# Shaping a nanobody against an AMMECR1 domain protein

The target is an AMMECR1 domain-containing protein from Spirochaetaceae.

Target sequence: MVCRALRRELLGYSRGLLEESLLGVPAPPLPRGDALLEEKRGLFVTLRLQGALRGCIGRIVAEVALPETLRHCTLEAAFGDRRFSPLTGEELSMLTIEHSLLSPPRPLAKAENLRLGVDGVIFSLGGARSVFLPEVALEQGWDTRALLEALARKAGLSPRAWRDSGARFQVFQTCHYGEDDRG

Starting nanobody, numbered sequentially rather than by an antibody scheme: QVQLVESGGGSVQAGGSLRLSCAASGSVSRIIAMAWFRQAPGKGREGVAVIGSVAYEADAVKGRFTISQDNAKNTLYLQMNSLKPEDTAMYYCAADVTGPGNWFEDGGLLFDYWGQGTQVTVSS

Backbone model:
């Protein structure tokens, strides 16, 4: 759970990083004062320009503490998302910033216990790996079986590979928030 | 609800050219970006090129491969020139509808729709 004050601080940090990069103002102060800031959390940063996607970069599993992961993902969403040209200073006033903060992935013993719309899922079998974020199954209209078959297919395997005795699943949840939230 | 079908693969000698096509059908208006990935035997899947609001080709193929699309036909292309034996791989078309653009670092881990692949073989 991310309290509203921390959400505002994290969003402010993302915006401050973009302002530093694009406008040449001083770096934003590091977020402080919450135990979550020391955690290695997966995170996605989404940039929207007047409602339309402008960039989105993230990590499912982080190797460094939250502020550094946030810094990397913010800058990459703005300047390293190859689907778009680099963000410009002129766009900054029309931009909105959103975050999706991931819980640490944990093993799921039975694939059928996956909760549609709640769990993101990571599938692995041998060297093959795939993932879907929590909202994907609902957006696609999939039931659990369809999701698991799509997950196996996305890993480059037969749709039935999710049933293999070597198949492993991890799940995570997301907390989504943004600058347009009332908070 | 998006279907992708690749074509245009085949065998060619080094220095030759091929043009890959990917026909998209279904809910195509929801597509944010389309991309080509490739996977050589025994290797991980890697990004080759992506087109969203702009086009980008990976460093390994820049100057030799060009991604393009024809929106009227919902068709993605990859023009491959000056082919080398190391370009030998199964080539996949992929489409992004929902999300994140981490395509280079994760082998397309977060692209949601994939074609069946088309084989490109480049002999010495």

Every structure and binding outcome here is computed, not measured.

## CDR3 and the residues around it

Problem: What happens when the nanobody takes isoleucine in place of Val50, arginine in place of Phe104 and tryptophan in place of Phe111?

Solution: The calculation strongly disfavors this step, so the starting design remains the parent, the one being built on. Binder Val50 and Phe104 originally rest against target Arg82, which might repel a new arginine, but the variant cannot be placed reliably enough to tell.

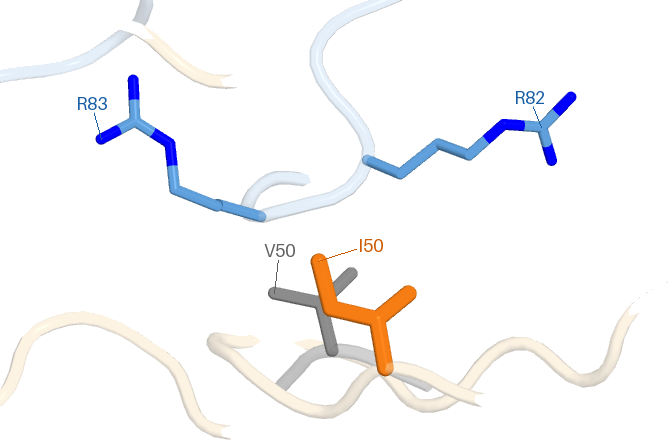
Isoleucine in place of Val50 near target Arg82 and Arg83, with the old side chain gray, the new one orange and target residues blue. These views use one predicted model apiece and draw its polar contacts as dashes; the text counts only contacts that most of the models share.

Problem: How does the binder fare with glutamine in place of Gly108 and valine in place of Asp112?

Solution: Predicted affinity is much lower. Position 108 only grazes target Lys154 either way. Valine keeps the aspartate's contact with target Phe132 but cannot form its salt bridge to Lys154, and the binder shifts.

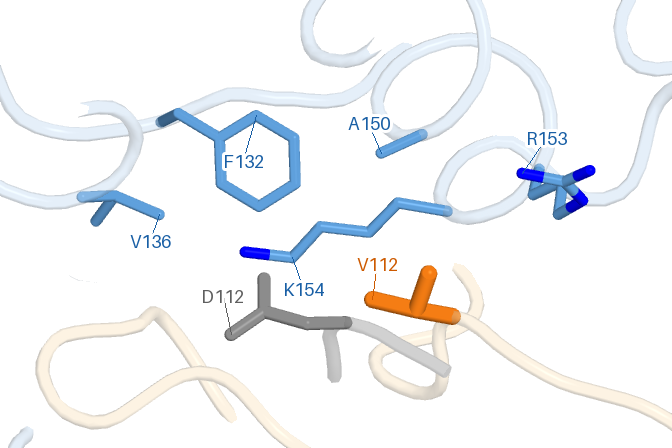
Valine in place of Asp112, with target Phe132, Ala150 and Lys154.

Problem: What about tyrosine in place of each of Arg30, Gly52 and Phe111?

Solution: This is expected to hurt badly. Binder Gly52 lies close to target Arg83, where a ring may not fit, but without a trustworthy model of the complex the cause stays open.

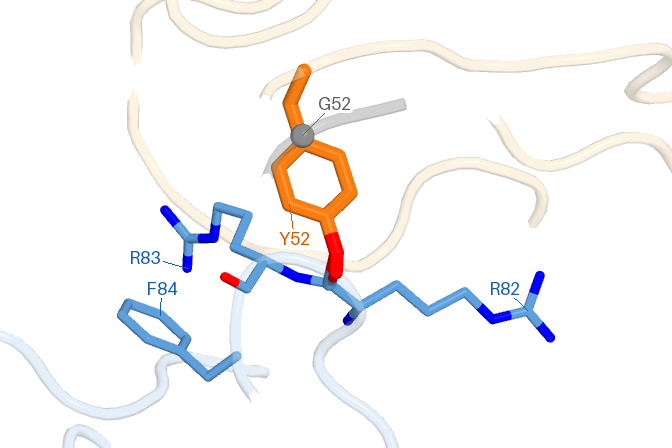
Tyrosine in place of Gly52, with target Arg82, Arg83 and Phe84.

Problem: What follows from methionine in place of Arg30 and arginine in place of Gly101?

Solution: The variant is predicted to bind more weakly. Methionine gives up a faint contact with target Glu139. Binder Arg101 keeps the backbone hydrogen bond to target Cys56 but presses against target Arg83, a plausible source of charge repulsion.

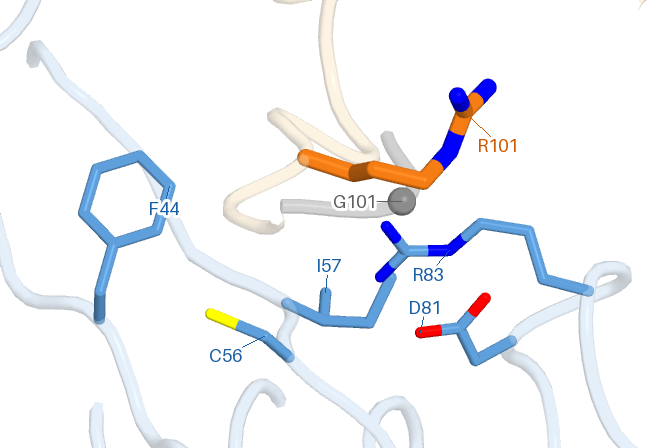
Arginine in place of Gly101, with target Cys56 and Arg83.

## The middle of CDR3

Problem: How does the calculation treat glycine in place of Val54, proline in place of Ala55 and isoleucine in place of Asn102?

Solution: It strongly disfavors them. Binder position 54 loses its backbone hydrogen bond to target Arg83 and its contacts with Phe84 and Ser85. Isoleucine loses the asparagine's hold on target Ile57 and Gly58, and the binder moves. Position 55 has no lasting contact either way.

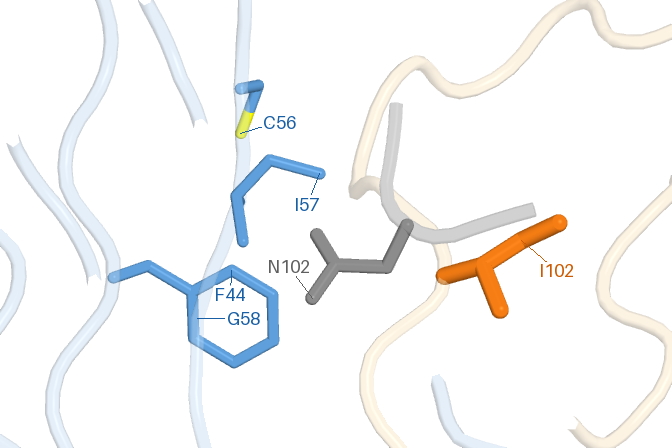
Isoleucine in place of Asn102, with target Ile57 and Gly58.

Problem: What if isoleucine in place of Asn102 comes with leucine in place of both Phe104 and Asp112?

Solution: Predicted binding is far weaker. The hydrogen bond to target Gly58, the contact with Arg82 and the salt bridge to Lys154 all disappear from these positions. The binder resettles with its Leu112 against target Trp142, Ala150 and Arg153.

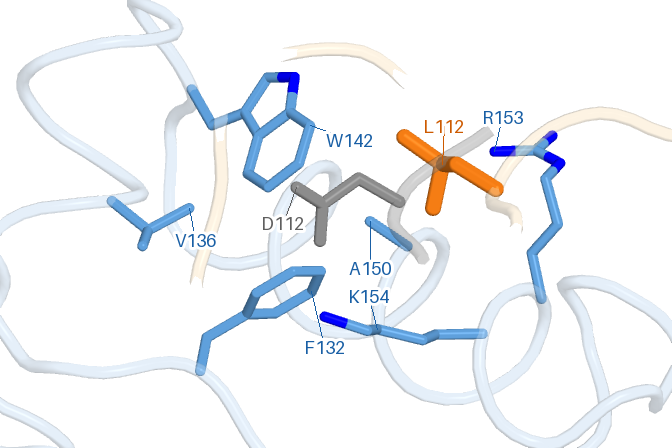
Leucine in place of Asp112, with target Trp142, Ala150, Arg153 and Lys154.

Problem: What comes of glutamine in place of both Ser53 and Pro100, plus tryptophan in place of Asn102?

Solution: Predicted affinity is about unchanged, and the parent stays. Binder Gln53 adds a hydrogen bond to target Ser85, while Gln100 bonds to the backbone of target Val131 and Leu133. Tryptophan trades target Ile57 and Gly58 for Arg129 and Val131. The binder shifts and sheds other contacts, so gains and losses may cancel.

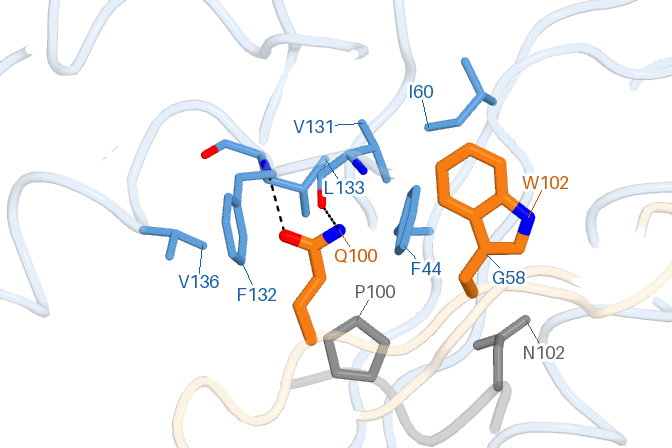
Glutamine in place of Pro100 and tryptophan in place of Asn102, with target Phe44, Gly58, Val131 and Leu133.

Problem: How do lysine in place of Pro100, glutamate in place of Phe104 and tyrosine in place of Phe111 compare with the parent?

Solution: They are predicted to improve binding, and all three enter the new parent. Binder Glu104 forms a salt bridge with target Arg82, where phenylalanine only made contact. Lysine keeps the proline's contacts with target Phe44, Cys56 and Leu133, and tyrosine keeps the backbone hydrogen bond to target Lys154. The charge pair is a likely contributor, though no replacement is tested alone.

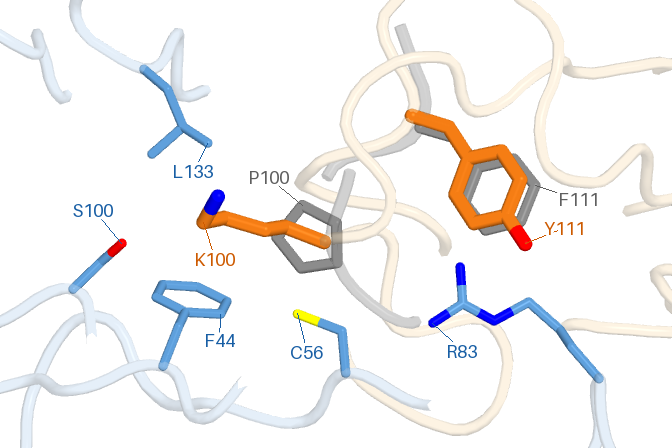
Lysine in place of Pro100 and tyrosine in place of Phe111, with target Phe44, Cys56 and Leu133.

## The CDR2 backbone alongside CDR3

Problem: What is the effect of phenylalanine in place of Val54, methionine in place of Lys100 and aspartate in place of Leu109?

Solution: Predicted affinity drops sharply. Methionine retains the lysine's packing, and aspartate gains a salt bridge to target Arg129. However, binder position 54 loses its backbone bond to target Arg83, and binder Asp112 lets go of target Phe132 and Lys154. A new charge pair apparently cannot offset these losses.

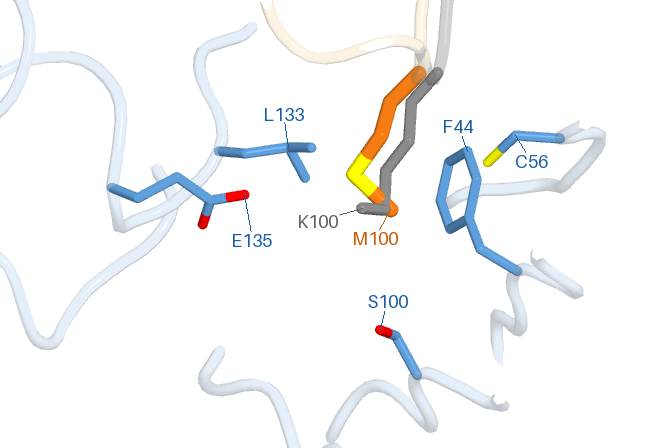
Methionine in place of Lys100, with target Phe44, Cys56, Leu133 and Glu135.

Problem: And serine in place of Val54, alanine in place of Gly99 and asparagine in place of Gly101?

Solution: This step is predicted to impair binding severely. Serine loses the backbone bond to target Arg83, although alanine keeps its own. In a shifted complex, binder Asn101 reaches target Phe132, Leu133 and Lys154, while binder Arg30 loses the salt bridge it makes to target Glu139 in the parent. The glycines may permit a loop shape that larger residues resist.

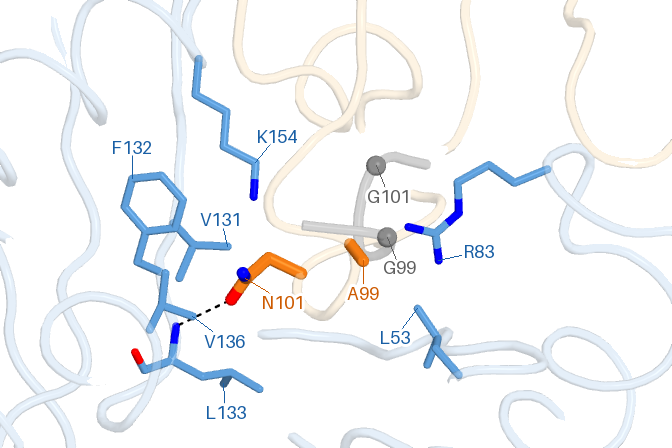
Asparagine in place of Gly101 and alanine in place of Gly99, with the old binder laid onto the new pose near target Arg83, Phe132, Leu133 and Lys154.

## The far end of CDR3 and its supporting loops

Problem: What happens with phenylalanine in place of Trp103 and leucine in place of Asp112?

Solution: The pair is favored by the calculation and joins the parent. The smaller ring still lies against target Arg82. Leucine gives up the salt bridge to target Lys154, keeps contact with Phe132 and Val136, and adds Gln140. That partly hydrophobic patch plausibly suits it. The same leucine sits differently in an earlier, strongly disfavored step, so its value probably depends on the residues around it.

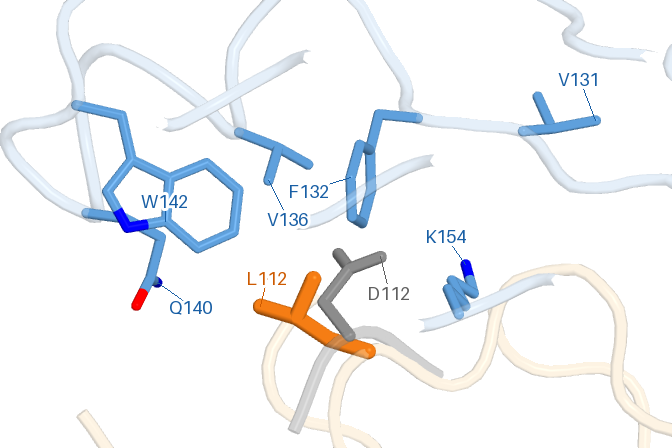
Leucine in place of Asp112, with target Phe132, Val136, Gln140 and Lys154.

Problem: How does this parent respond to aspartate in place of Val54, glutamine in place of Leu109 and isoleucine in place of Leu110?

Solution: It is predicted to bind much more weakly. Aspartate and glutamine add hydrogen bonds to the target backbone, but position 54 leaves target Phe84 and position 110 leaves target Ile60 and Val131. Lost hydrophobic packing, plus the cost of stripping water from polar groups, may outweigh the new bonds.

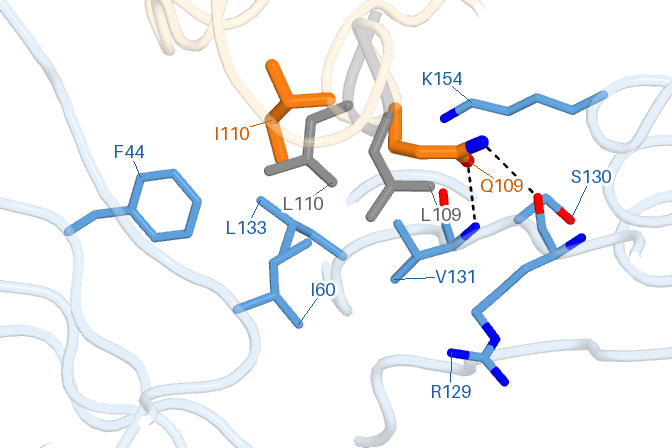
Glutamine in place of Leu109 and isoleucine in place of Leu110, with target Phe44, Ile60, Arg129 and Val131.

Problem: What do lysine in place of Ser53 and glycine in place of Val54 do?

Solution: They are expected to hurt. Lysine preserves the serine's contacts, but glycine loses both the backbone bond to target Arg83 and the contact with Phe84. Valine's side chain may help hold its backbone in position. The salt bridge from binder Arg30 to target Glu139 also goes.

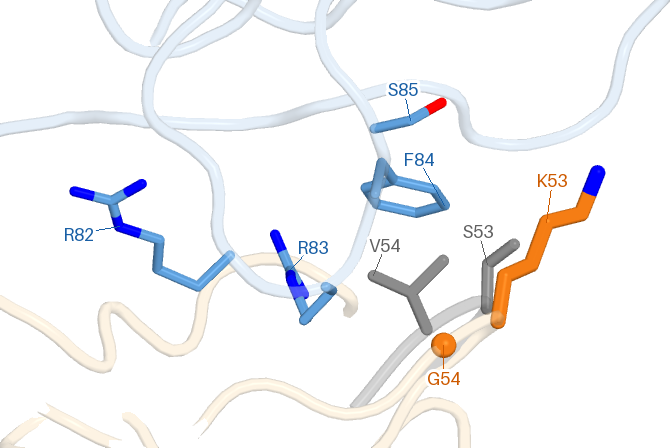
Lysine in place of Ser53 and glycine in place of Val54, with target Arg83 and Phe84.

Problem: What if glutamine in place of Leu109 is paired with leucine in place of Tyr111?

Solution: Computed affinity is far lower. Both positions lose their backbone bonds to target Lys154 as the binder repositions. Glutamine ends up by target Cys56, Leu133 and Glu135, and leucine by target Phe84. These new contacts suggest a different fit overall.

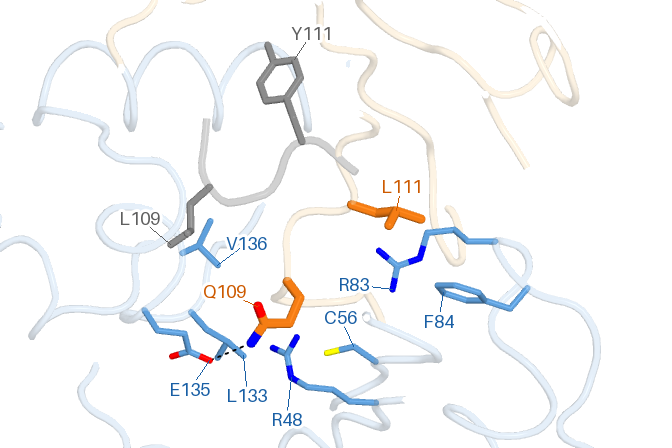
Glutamine in place of Leu109 and leucine in place of Tyr111, with the old binder laid onto the new pose near target Cys56, Phe84, Leu133 and Glu135.

Problem: How do alanine in place of Arg30 and arginine in place of Tyr111 fare?

Solution: They are heavily disfavored by the calculation. Alanine cannot make the salt bridge to target Glu139. Binder Arg111 loses the backbone bond to target Lys154, perhaps because the two positive side chains repel, and the binder shifts.

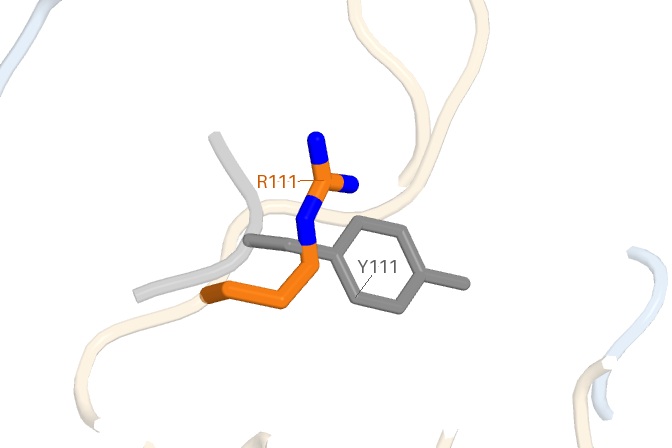
Arginine in place of Tyr111, with no target residue near enough to draw.

## What this target wants

The best design carries Lys100, Phe103, Glu104, Tyr111 and Leu112. It is predicted to bind far more tightly than the start, and its interface is modelled with confidence.

Final sequence: QVQLVESGGGSVQAGGSLRLSCAASGSVSRIIAMAWFRQAPGKGREGVAVIGSVAYEADAVKGRFTISQDNAKNTLYLQMNSLKPEDTAMYYCAADVTGKGNFEEDGGLLYLYWGQGTQVTVSS

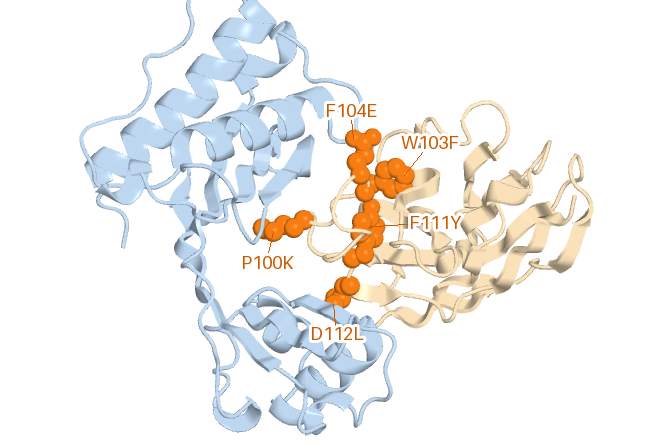
The whole final complex, with the target pale blue, the binder pale orange and side chains that differ from the start as orange spheres.

The predictions favor complementary charges. Binder Glu104 and Asp96 pair with target Arg82 and Arg83, while binder Lys100 and Arg30 pair with target Glu135 and Glu139. An aromatic ring at binder position 103 also lies against target Arg82.

They also favor hydrophobic side chains late in CDR3. Binder Leu109 covers target Ser130 and Val131, binder Leu110 meets target Phe44, Ile60, Val131 and Leu133, and binder Leu112 sits against target Phe132 and Val136.

Backbone hydrogen bonds hold both ends of the modelled site: binder Ser53, Val54 and Gly99 to target Arg83, and binder Leu109 and Tyr111 to target Lys154. Every step that replaces binder Arg30, Val54, Gly101 or Leu109 is disfavored, although each includes other replacements. The predictions argue against adding positive charge beside target Arg82, Arg83 or Lys154, and against trading hydrophobic packing or these backbone bonds for extra polar contacts.